Student: The target is a TetR family transcriptional regulator.

Target sequence: MTEPHDHRARRRQATHRRIYTTAMRLFTEHGYDAVTVGHIAAASKVSVPTFYDHFPSKEHIVLPMPEPGEVQQALAAQPEGLSIAERMRVGILAWLGSFQGPDRDELLERWRIVVTTPGLRTRAATFERATAEMVLDVVQPDDRAVVPDVVVNASLSAYTQILVRWAEGEGKVPLEDVAEQVLAALRQL

Starting minibinder: MFFFRGISGLSDAEKREAFEYIIKFYKEAGDPNSPEDVENLSENQAALEALDAGKYEEFKKQQ

Folding the sequences together gives this model.
């Protein structure tokens, strides 16, 4: 029995996937900087407003933001008593581990685009800051103490380095091994 | 691969939150001389305005 709600959700998901796959194909064929939102919308057979109802920008196709509540939910799933540094390490490893099979292949494809596009590498740092604000809103909603602020921002910079190094190495070293290498280096500080 | 569900998959309250985050992002970190950054800001502002006016579905049908 198909509910109207379920049918609408399936159409929305199919449209989201069509925009994504169309954009990734165009980026690969023409280079990221040559492809506009208008090109993606036209090739996907959606209006520009519909594009923005799925992706806030072209760059969010390759550098997606966490959804509302996603950071809170991930942190709430952690064991009790972890330090901020341990929470960030556990969270980064869990997040990276959630990409398996085709999802991992797509993650590598996105980060290959990021590492070969100078503007996107710069923008990744801005996305780190936006994500850090979301994390700090959950762990320190009323007071931004120096130590958690520094730890959260440093951990997200390490996260970006994991993905950059992994993509520059063309995925030849397993993502988990790159993550352990980078996070171990962070701990020596 | 769809860990961002797309704004269309969110409730109205969640959509508002997402649009507010994006608008803040481009106001604070966007380059006003970048046509792309200007377009991203204006389109998300128009979307939020349409949402608040109860005209979001009508807005999505426009070019």
């Amino acid at each position: 029995m198909t509910e109207p709600h379920d049918h609408r959700a399936r159409r929305r998901q199919a449209t989201h996937r069509r925009i994504y796959t169309t954009a990734m194909r165009l980026f690969t064929e023409h280079g990221y900087d040559a492809v506009t939102v208008g090109h993606i919308a036209a090739a996907s057979k959606v209006s520009v407003p519909t594009f923005y109802d799925h992706f806030p920008s072209k760059e969010h196709i390759v550098l997606p933001m966490p959804e509302p509540g996603e950071v809170q939910q991930a942190l709430a799933a952690q064991p009790e008593g972890l330090s901020i540094a341990e929470r960030m390490r556990v969270g980064i490893l869990a997040w990276l581990g959630s990409f398996q099979g085709p999802d991992r292949d797509e993650l590598l494809e996105r980060w290959r685009i990021v590492v070969t596009t100078p503007g996107l590498r710069t923008r990744a740092a801005t996305f780190e800051r936006a994500t850090a604000e979301m994390v700090l809103d959950v762990v320190q909603p009323d007071d931004r103490a120096v130590v958690p602020d520094v730890v959260v921002n440093a951990s997200l910079s390490a996260y970006t380095q994991i993905l950059v190094r992994w993509a520059e190495g063309e995925g030849k070293v397993p993502l988990e091994d790159v993550a352990e290498q980078v996070l171990a280096a962070l701990r020596q500080l | 691969m769809f860990f961002f569900r797309g704004i269309s998959g969110l409730s109205d309250a969640e959509k508002r939150e997402a649009f507010e985050y994006i608008i803040k992002f481009y106001k604070e970190a966007g380059d006003p001389n970048s046509p792309e950054d200007v377009e991203n800001l204006s389109e998300n502002q128009a979307a939020l305005e349409a949402l608040d006016a109860g005209k979001y579905e009508e807005f999505k049908k426009q070019q």

Tutor: Every structure and binding outcome here comes from prediction, not measurement.

Student: How do the binder mutations F2->V and I22->L change binding?

Tutor: They erode predicted binding, so the starting sequence remains the working design. Binder loop residue F2 only grazes target H16, while I22, in helix 1, rests against target P56 and H60. The variant cannot be placed reliably, so its contacts offer no explanation.

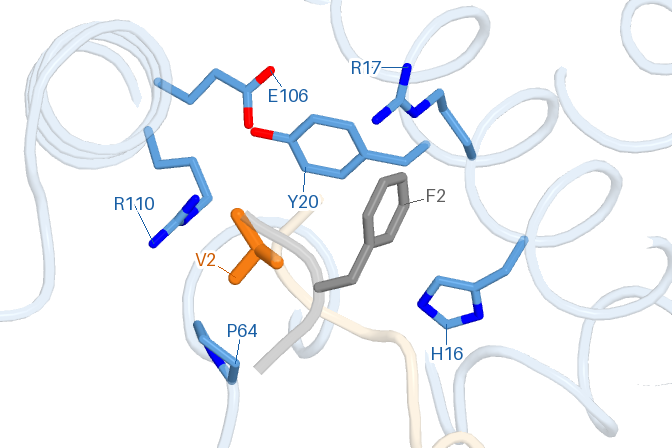
F2->V near target H16, Y20 and P64, with the old side chain gray, the new one orange and target residues blue. Throughout, dashed lines are the polar contacts of just the one model drawn; a bond that most other predictions lack is treated as absent in the text.

Student: Do G6->D and E36->D make the association less stable?

Tutor: No, it is predicted to become far more stable, and this becomes the working design. In the binder's opening loop, G6 hardly engages the target, whereas D6 lies against target H16 and H54 and hydrogen-bonds to H54. Position 36, in helix 2, keeps its salt bridge to target K58, and binder K15 gains one to target D53. Giving the histidines a polar partner plausibly helps, though neither mutation is tested alone.

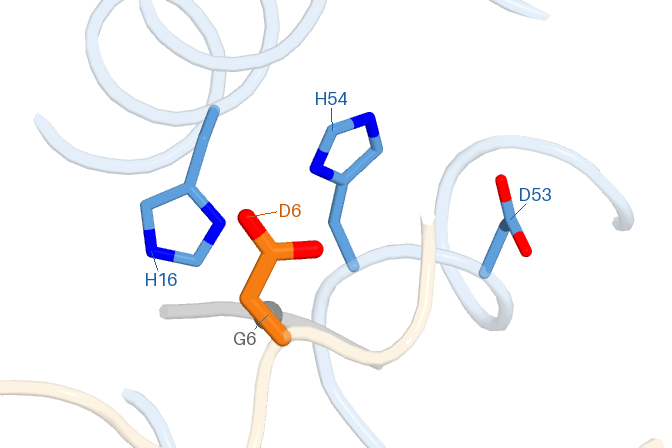
G6->D beside target H16, D53 and H54.

Student: Which binds more tightly, the working design or a variant with R5->P and D37->S?

Tutor: The working design, by a wide predicted margin. Binder R5 only brushes target H54, but D37 in helix 2 forms a salt bridge with target R123. The variant has no dependable pose. Serine removes the charge and proline restricts the loop backbone, so either could be costly.

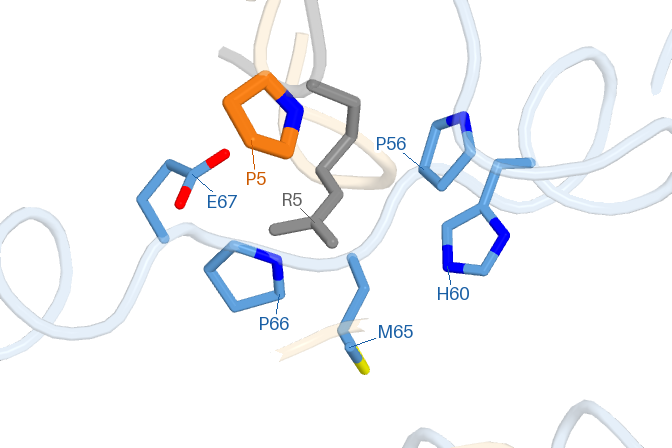
R5->P laid onto the earlier design's pose, near target P56, H60 and E67.

Student: What do F3->S and R5->V do to binding?

Tutor: They sharply erode predicted binding and are dropped. Binder F3 sits against target P64 and R110; serine instead hydrogen-bonds to target E70, while V5 makes only glancing contacts. The binder shifts and loses the bridge from its K15 to target D53, suggesting that the disruption spreads beyond the loop.

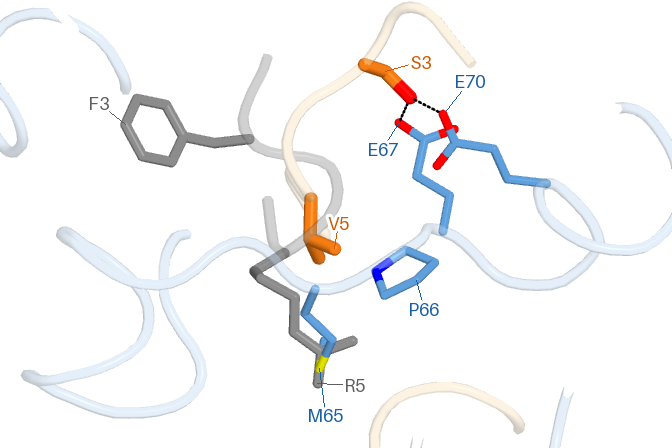
F3->S and R5->V near target M65, E67 and E70, with the old binder laid onto the new pose.

Student: Do E39->D and Y56->S destabilize the complex?

Tutor: Yes, greatly in the prediction, so neither stays. Binder Y56, in helix 3, lies against target D53 and hydrogen-bonds to it, while the much shorter serine finds no lasting contact. Position 39 skims target Y52 either way. Losing the tyrosine is the likelier cause, but this step does not isolate it.

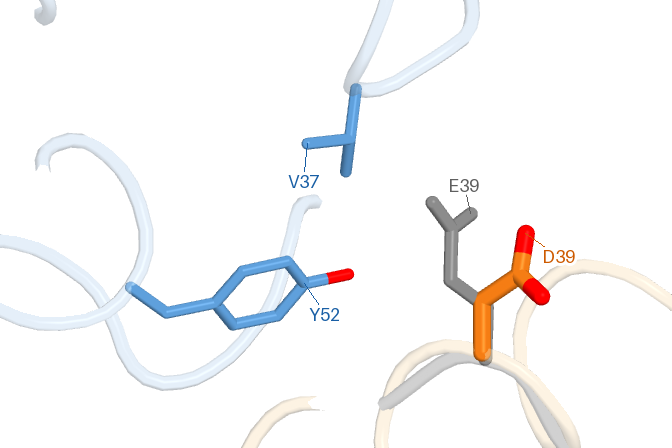
E39->D near target V37 and Y52.

Student: Which holds the target more tightly, the working design or one with Y56->A and K60->R?

Tutor: The working design is predicted to, by far. In helix 3, R60 preserves the lysine's contacts, including the salt bridge to target D53, but A56 loses hold of that aspartate. Binder F3 and F25 also lose packing. This again suggests that the tyrosine's ring and hydroxyl matter.

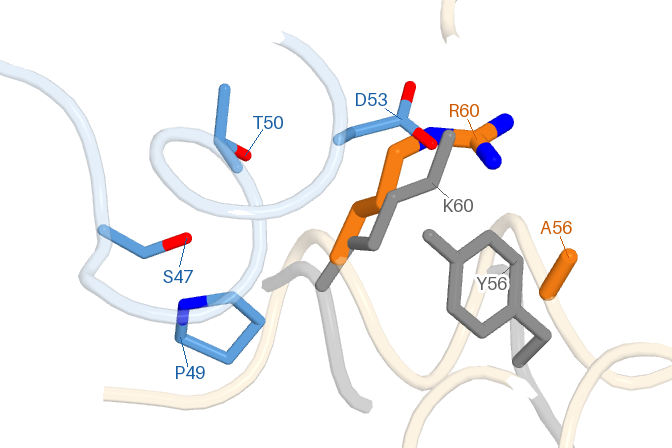
K60->R and Y56->A with target S47, P49, T50 and D53.

Student: How does binding respond to E39->I and E43->L?

Tutor: It falls steeply in the prediction, and both are discarded. In helix 2, E43 contacts target V48 and Y52; leucine keeps only Y52, which position 39 still just grazes. Binder S8 and F25 lose packing too. Replacing these acids with greasy side chains apparently buys no extra burial, though the contacts hardly explain so large a fall.

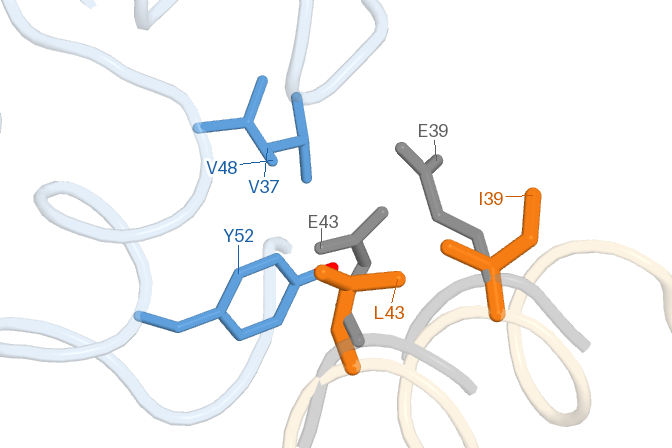
E43->L and E39->I near target V37, V48 and Y52.

Student: Do N40->T, E43->A and F59->Y make the association less stable?

Tutor: No, predicted stability rises, and all three enter the working design. Binder T40 stays against target S57 but gives up the asparagine's hydrogen bond to target Y52. Binder A43 still meets target Y52, and Y59 in helix 3 still meets target P49. In the loop, F4 gains packing on target I61 and S8 a hydrogen bond to target H54, while F3 loses its contacts. The benefit may be indirect, and no single mutation can claim it.

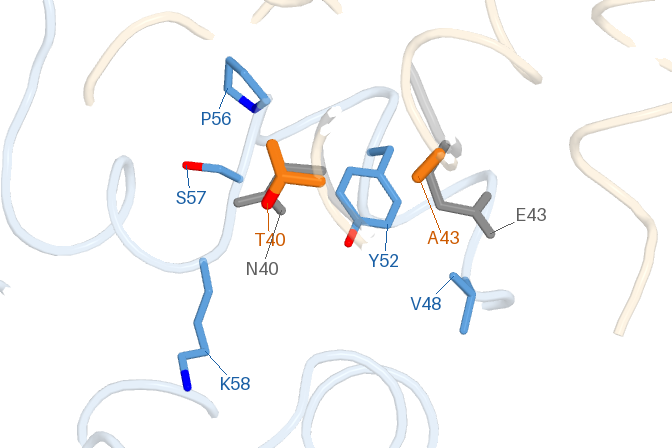
N40->T and E43->A near target V48, Y52 and S57.

Student: Compare a variant carrying F4->M and Q62->T with the working design: which binds more tightly?

Tutor: Neither; their predictions look equivalent, so the working design stands. Binder F4 nestles among target Y20, H60, I61, P64 and R110, while methionine contacts target Y20, F55 and I61. Near the binder's end, T62 adds a backbone hydrogen bond to target S47. A flexible hydrophobic side chain seems able to replace the ring at position 4.

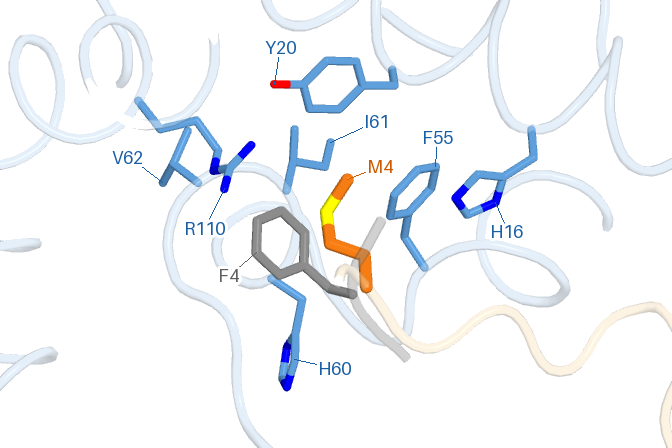
F4->M among target Y20, F55, H60 and I61.

Student: How do R5->E and F19->Y change binding?

Tutor: They weaken predicted binding and are left out. In the current working design, R5 forms a salt bridge with target E67. Glutamate loses it, making just a backbone hydrogen bond to target H16. Position 19 in helix 1 stays peripheral with either ring, so charge reversal is the more plausible cause.

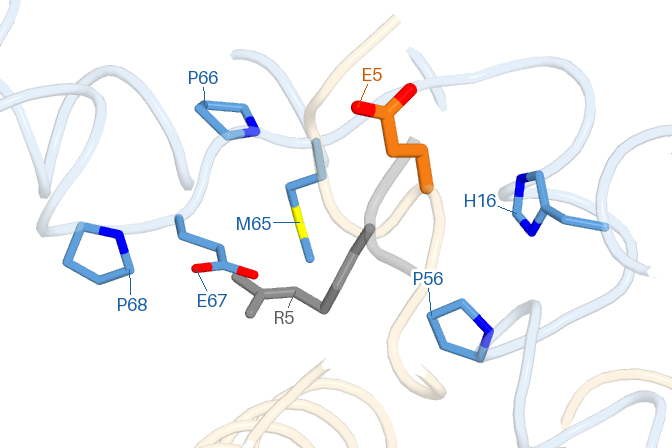
R5->E near target H16, M65 and E67.

Student: Is the complex less stable with G9->A and K60->L?

Tutor: No, computed stability is about the same, and neither is adopted. Binder loop position 9 only brushes target R12 before and after. L60 loses the salt bridge to target D53 but lies against target P49 and D53, keeping the backbone hydrogen bonds to target S47 and T50. Packing may compensate for the missing charge.

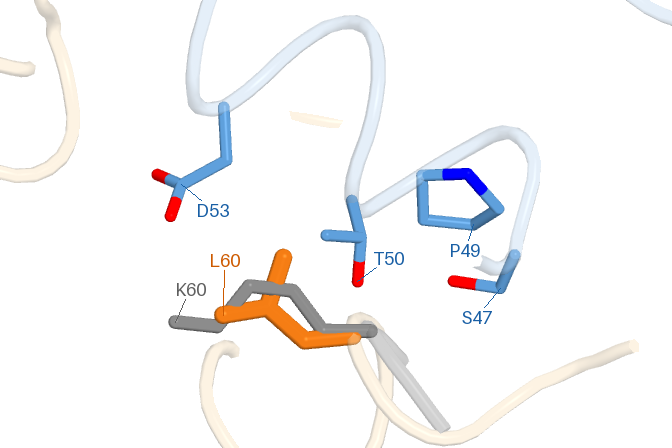
K60->L beside target S47, P49, T50 and D53.

Student: Which binds more tightly, the working design or one with F3->L, F4->Y and K60->H?

Tutor: The working design, with a large predicted lead. Binder position 3 has no stable contact either way. Y4 loses the phenylalanine's snug packing, perhaps because its hydroxyl suits that largely hydrophobic patch poorly. Binder H60 touches target P49 and D53 but loses the salt bridge and, unlike leucine, the backbone hydrogen bonds. Either site could contribute.

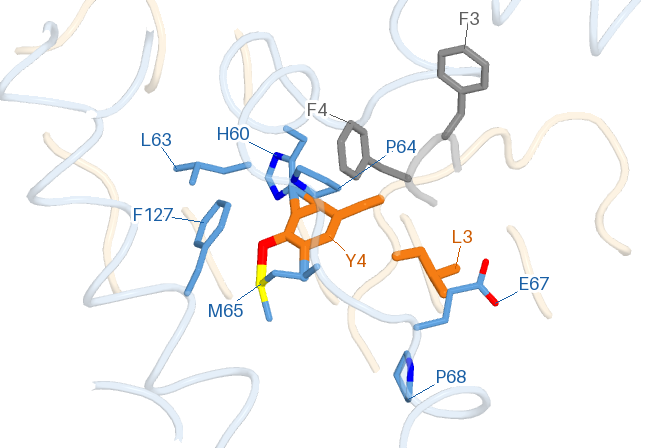
F4->Y and F3->L near target H60, P64 and M65, with the old binder laid onto the new pose.

Student: What is the effect of Y26->L, D36->E and Y59->F?

Tutor: Predicted binding is much weaker, so none is kept. Binder Y26, in helix 1, hydrogen-bonds to target S57 and E59 and lies against target E59 and H60. Leucine has no hydroxyl and merely grazes target R123. Binder E36 retains the bridge to target K58, though near the like-charged target E59, and F59 still meets target P49. Both restore earlier residues, which makes losing Y26 the main suspect.

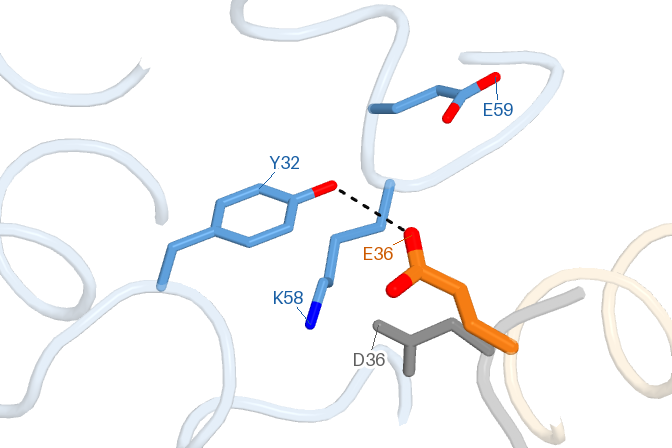
D36->E near target Y32, K58 and E59.

Student: Do F3->Y and E39->K loosen the association?

Tutor: Yes, the modelled complex is far less stable, and both are dropped. Binder E39 now hydrogen-bonds to target Y52, a bond that lysine loses, while Y3 only skims target P66. The bridge from binder R5 to target E67 also disappears. Position 39 may need glutamate's reach and its ability to accept a hydrogen bond.

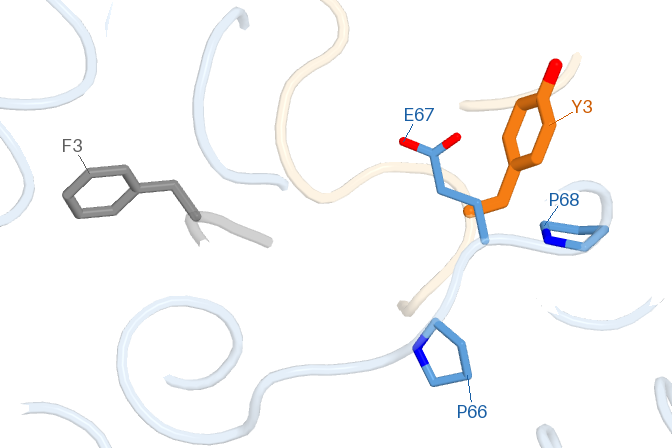
F3->Y near target P66, E67 and P68, with the old binder laid onto the new pose.

Student: Between the working design and a variant with R5->P, D6->F and K60->E, which binds more tightly?

Tutor: The predictions strongly favor the working design. The variant has no trustworthy placement, so only the old contacts guide us. Proline cannot bridge to target E67, phenylalanine cannot reproduce the aspartate's hydrogen bonds to target H16 and H54, and glutamate would bring negative charge toward target D53.

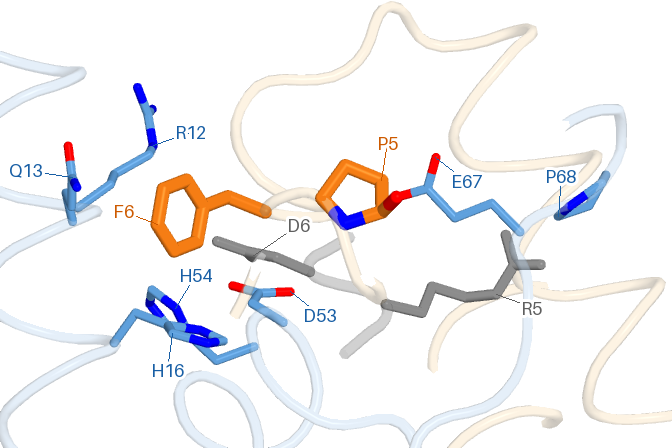
D6->F and R5->P near target H16, H54 and E67.

Student: How do K60->L and Q63->D change binding?

Tutor: They leave predicted binding about as it is, and the working design stays. Binder L60 again keeps the backbone hydrogen bonds and rests on target P49 and D53, while terminal residue 63 makes no lasting contact in either form. This supports the idea that the lysine's salt bridge is replaceable.

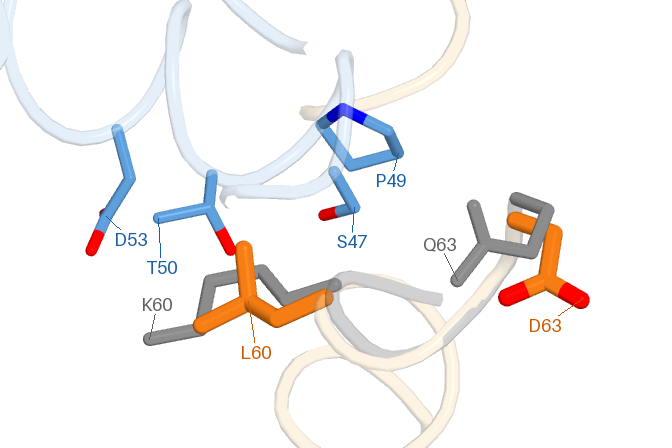
K60->L and Q63->D with target S47, P49, T50 and D53.

Student: Do D6->G, I7->L and D36->E make the association less stable?

Tutor: Yes, predicted stability falls, and they are not kept. Binder G6 loses the hydrogen bonds to target H16 and H54, and neighboring R5 loses its bridge to target E67. L7 still touches target D53 and adds a backbone hydrogen bond to it, while E36 keeps its bridge to target K58. This fits a useful role for D6, again without isolating it.

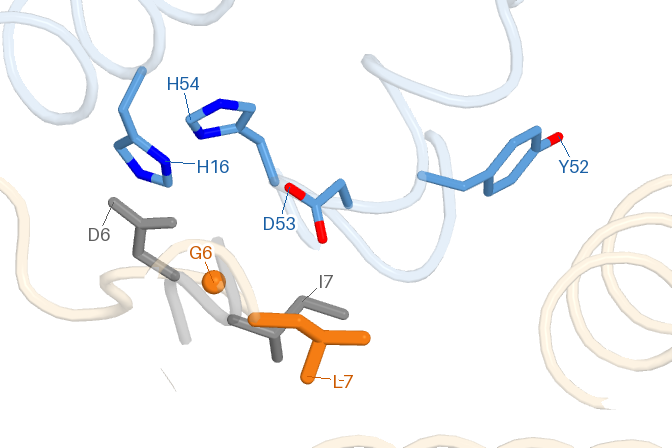
I7->L and D6->G near target H16, D53 and H54.

Student: Which design comes out best overall?

Tutor: The one carrying G6->D, E36->D, N40->T, E43->A and F59->Y. It has a confidently modelled interface and is predicted to bind far better than the start.

Its sequence: MFFFRDISGLSDAEKREAFEYIIKFYKEAGDPNSPDDVETLSANQAALEALDAGKYEEYKKQQ

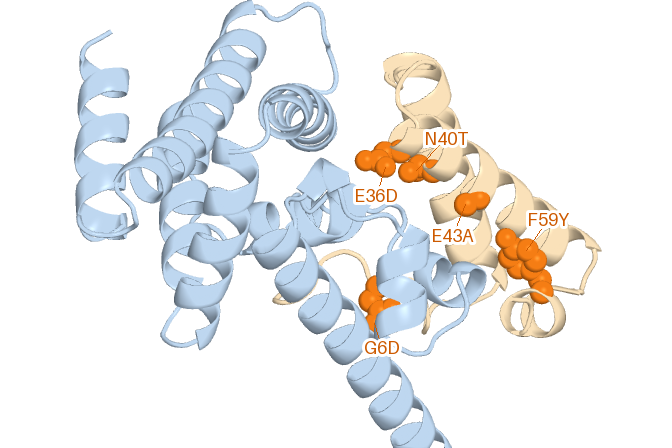
The final complex, with the target pale blue, the binder pale orange and side chains that differ from the start as orange spheres.

Student: What does this target want from a binder?

Tutor: The mutations come in groups, so single-position preferences are inferences. In the binder's opening loop, the predictions favor phenylalanine or methionine at 4 against target Y20 and I61, arginine at 5 for target E67, and aspartate at 6 for target H16 and H54. In helix 1, they favor tyrosine at 26 for target S57 and E59, while the unmutated aromatics Y21 and F25 cover target M65, F127 and M134.

In helix 2, they favor acids at 36, 37 and 39, facing target K58, R123 and Y52 respectively, with small residues accepted at 40 and 43. In helix 3, they favor tyrosine at 56 for target D53, an aromatic at 59 on target P49, and lysine or leucine at 60, with its backbone bonded to target S47 and T50.

They argue against shrinking binder Y26 or Y56, adding a hydroxyl to F4, or replacing R5, D6 or E39.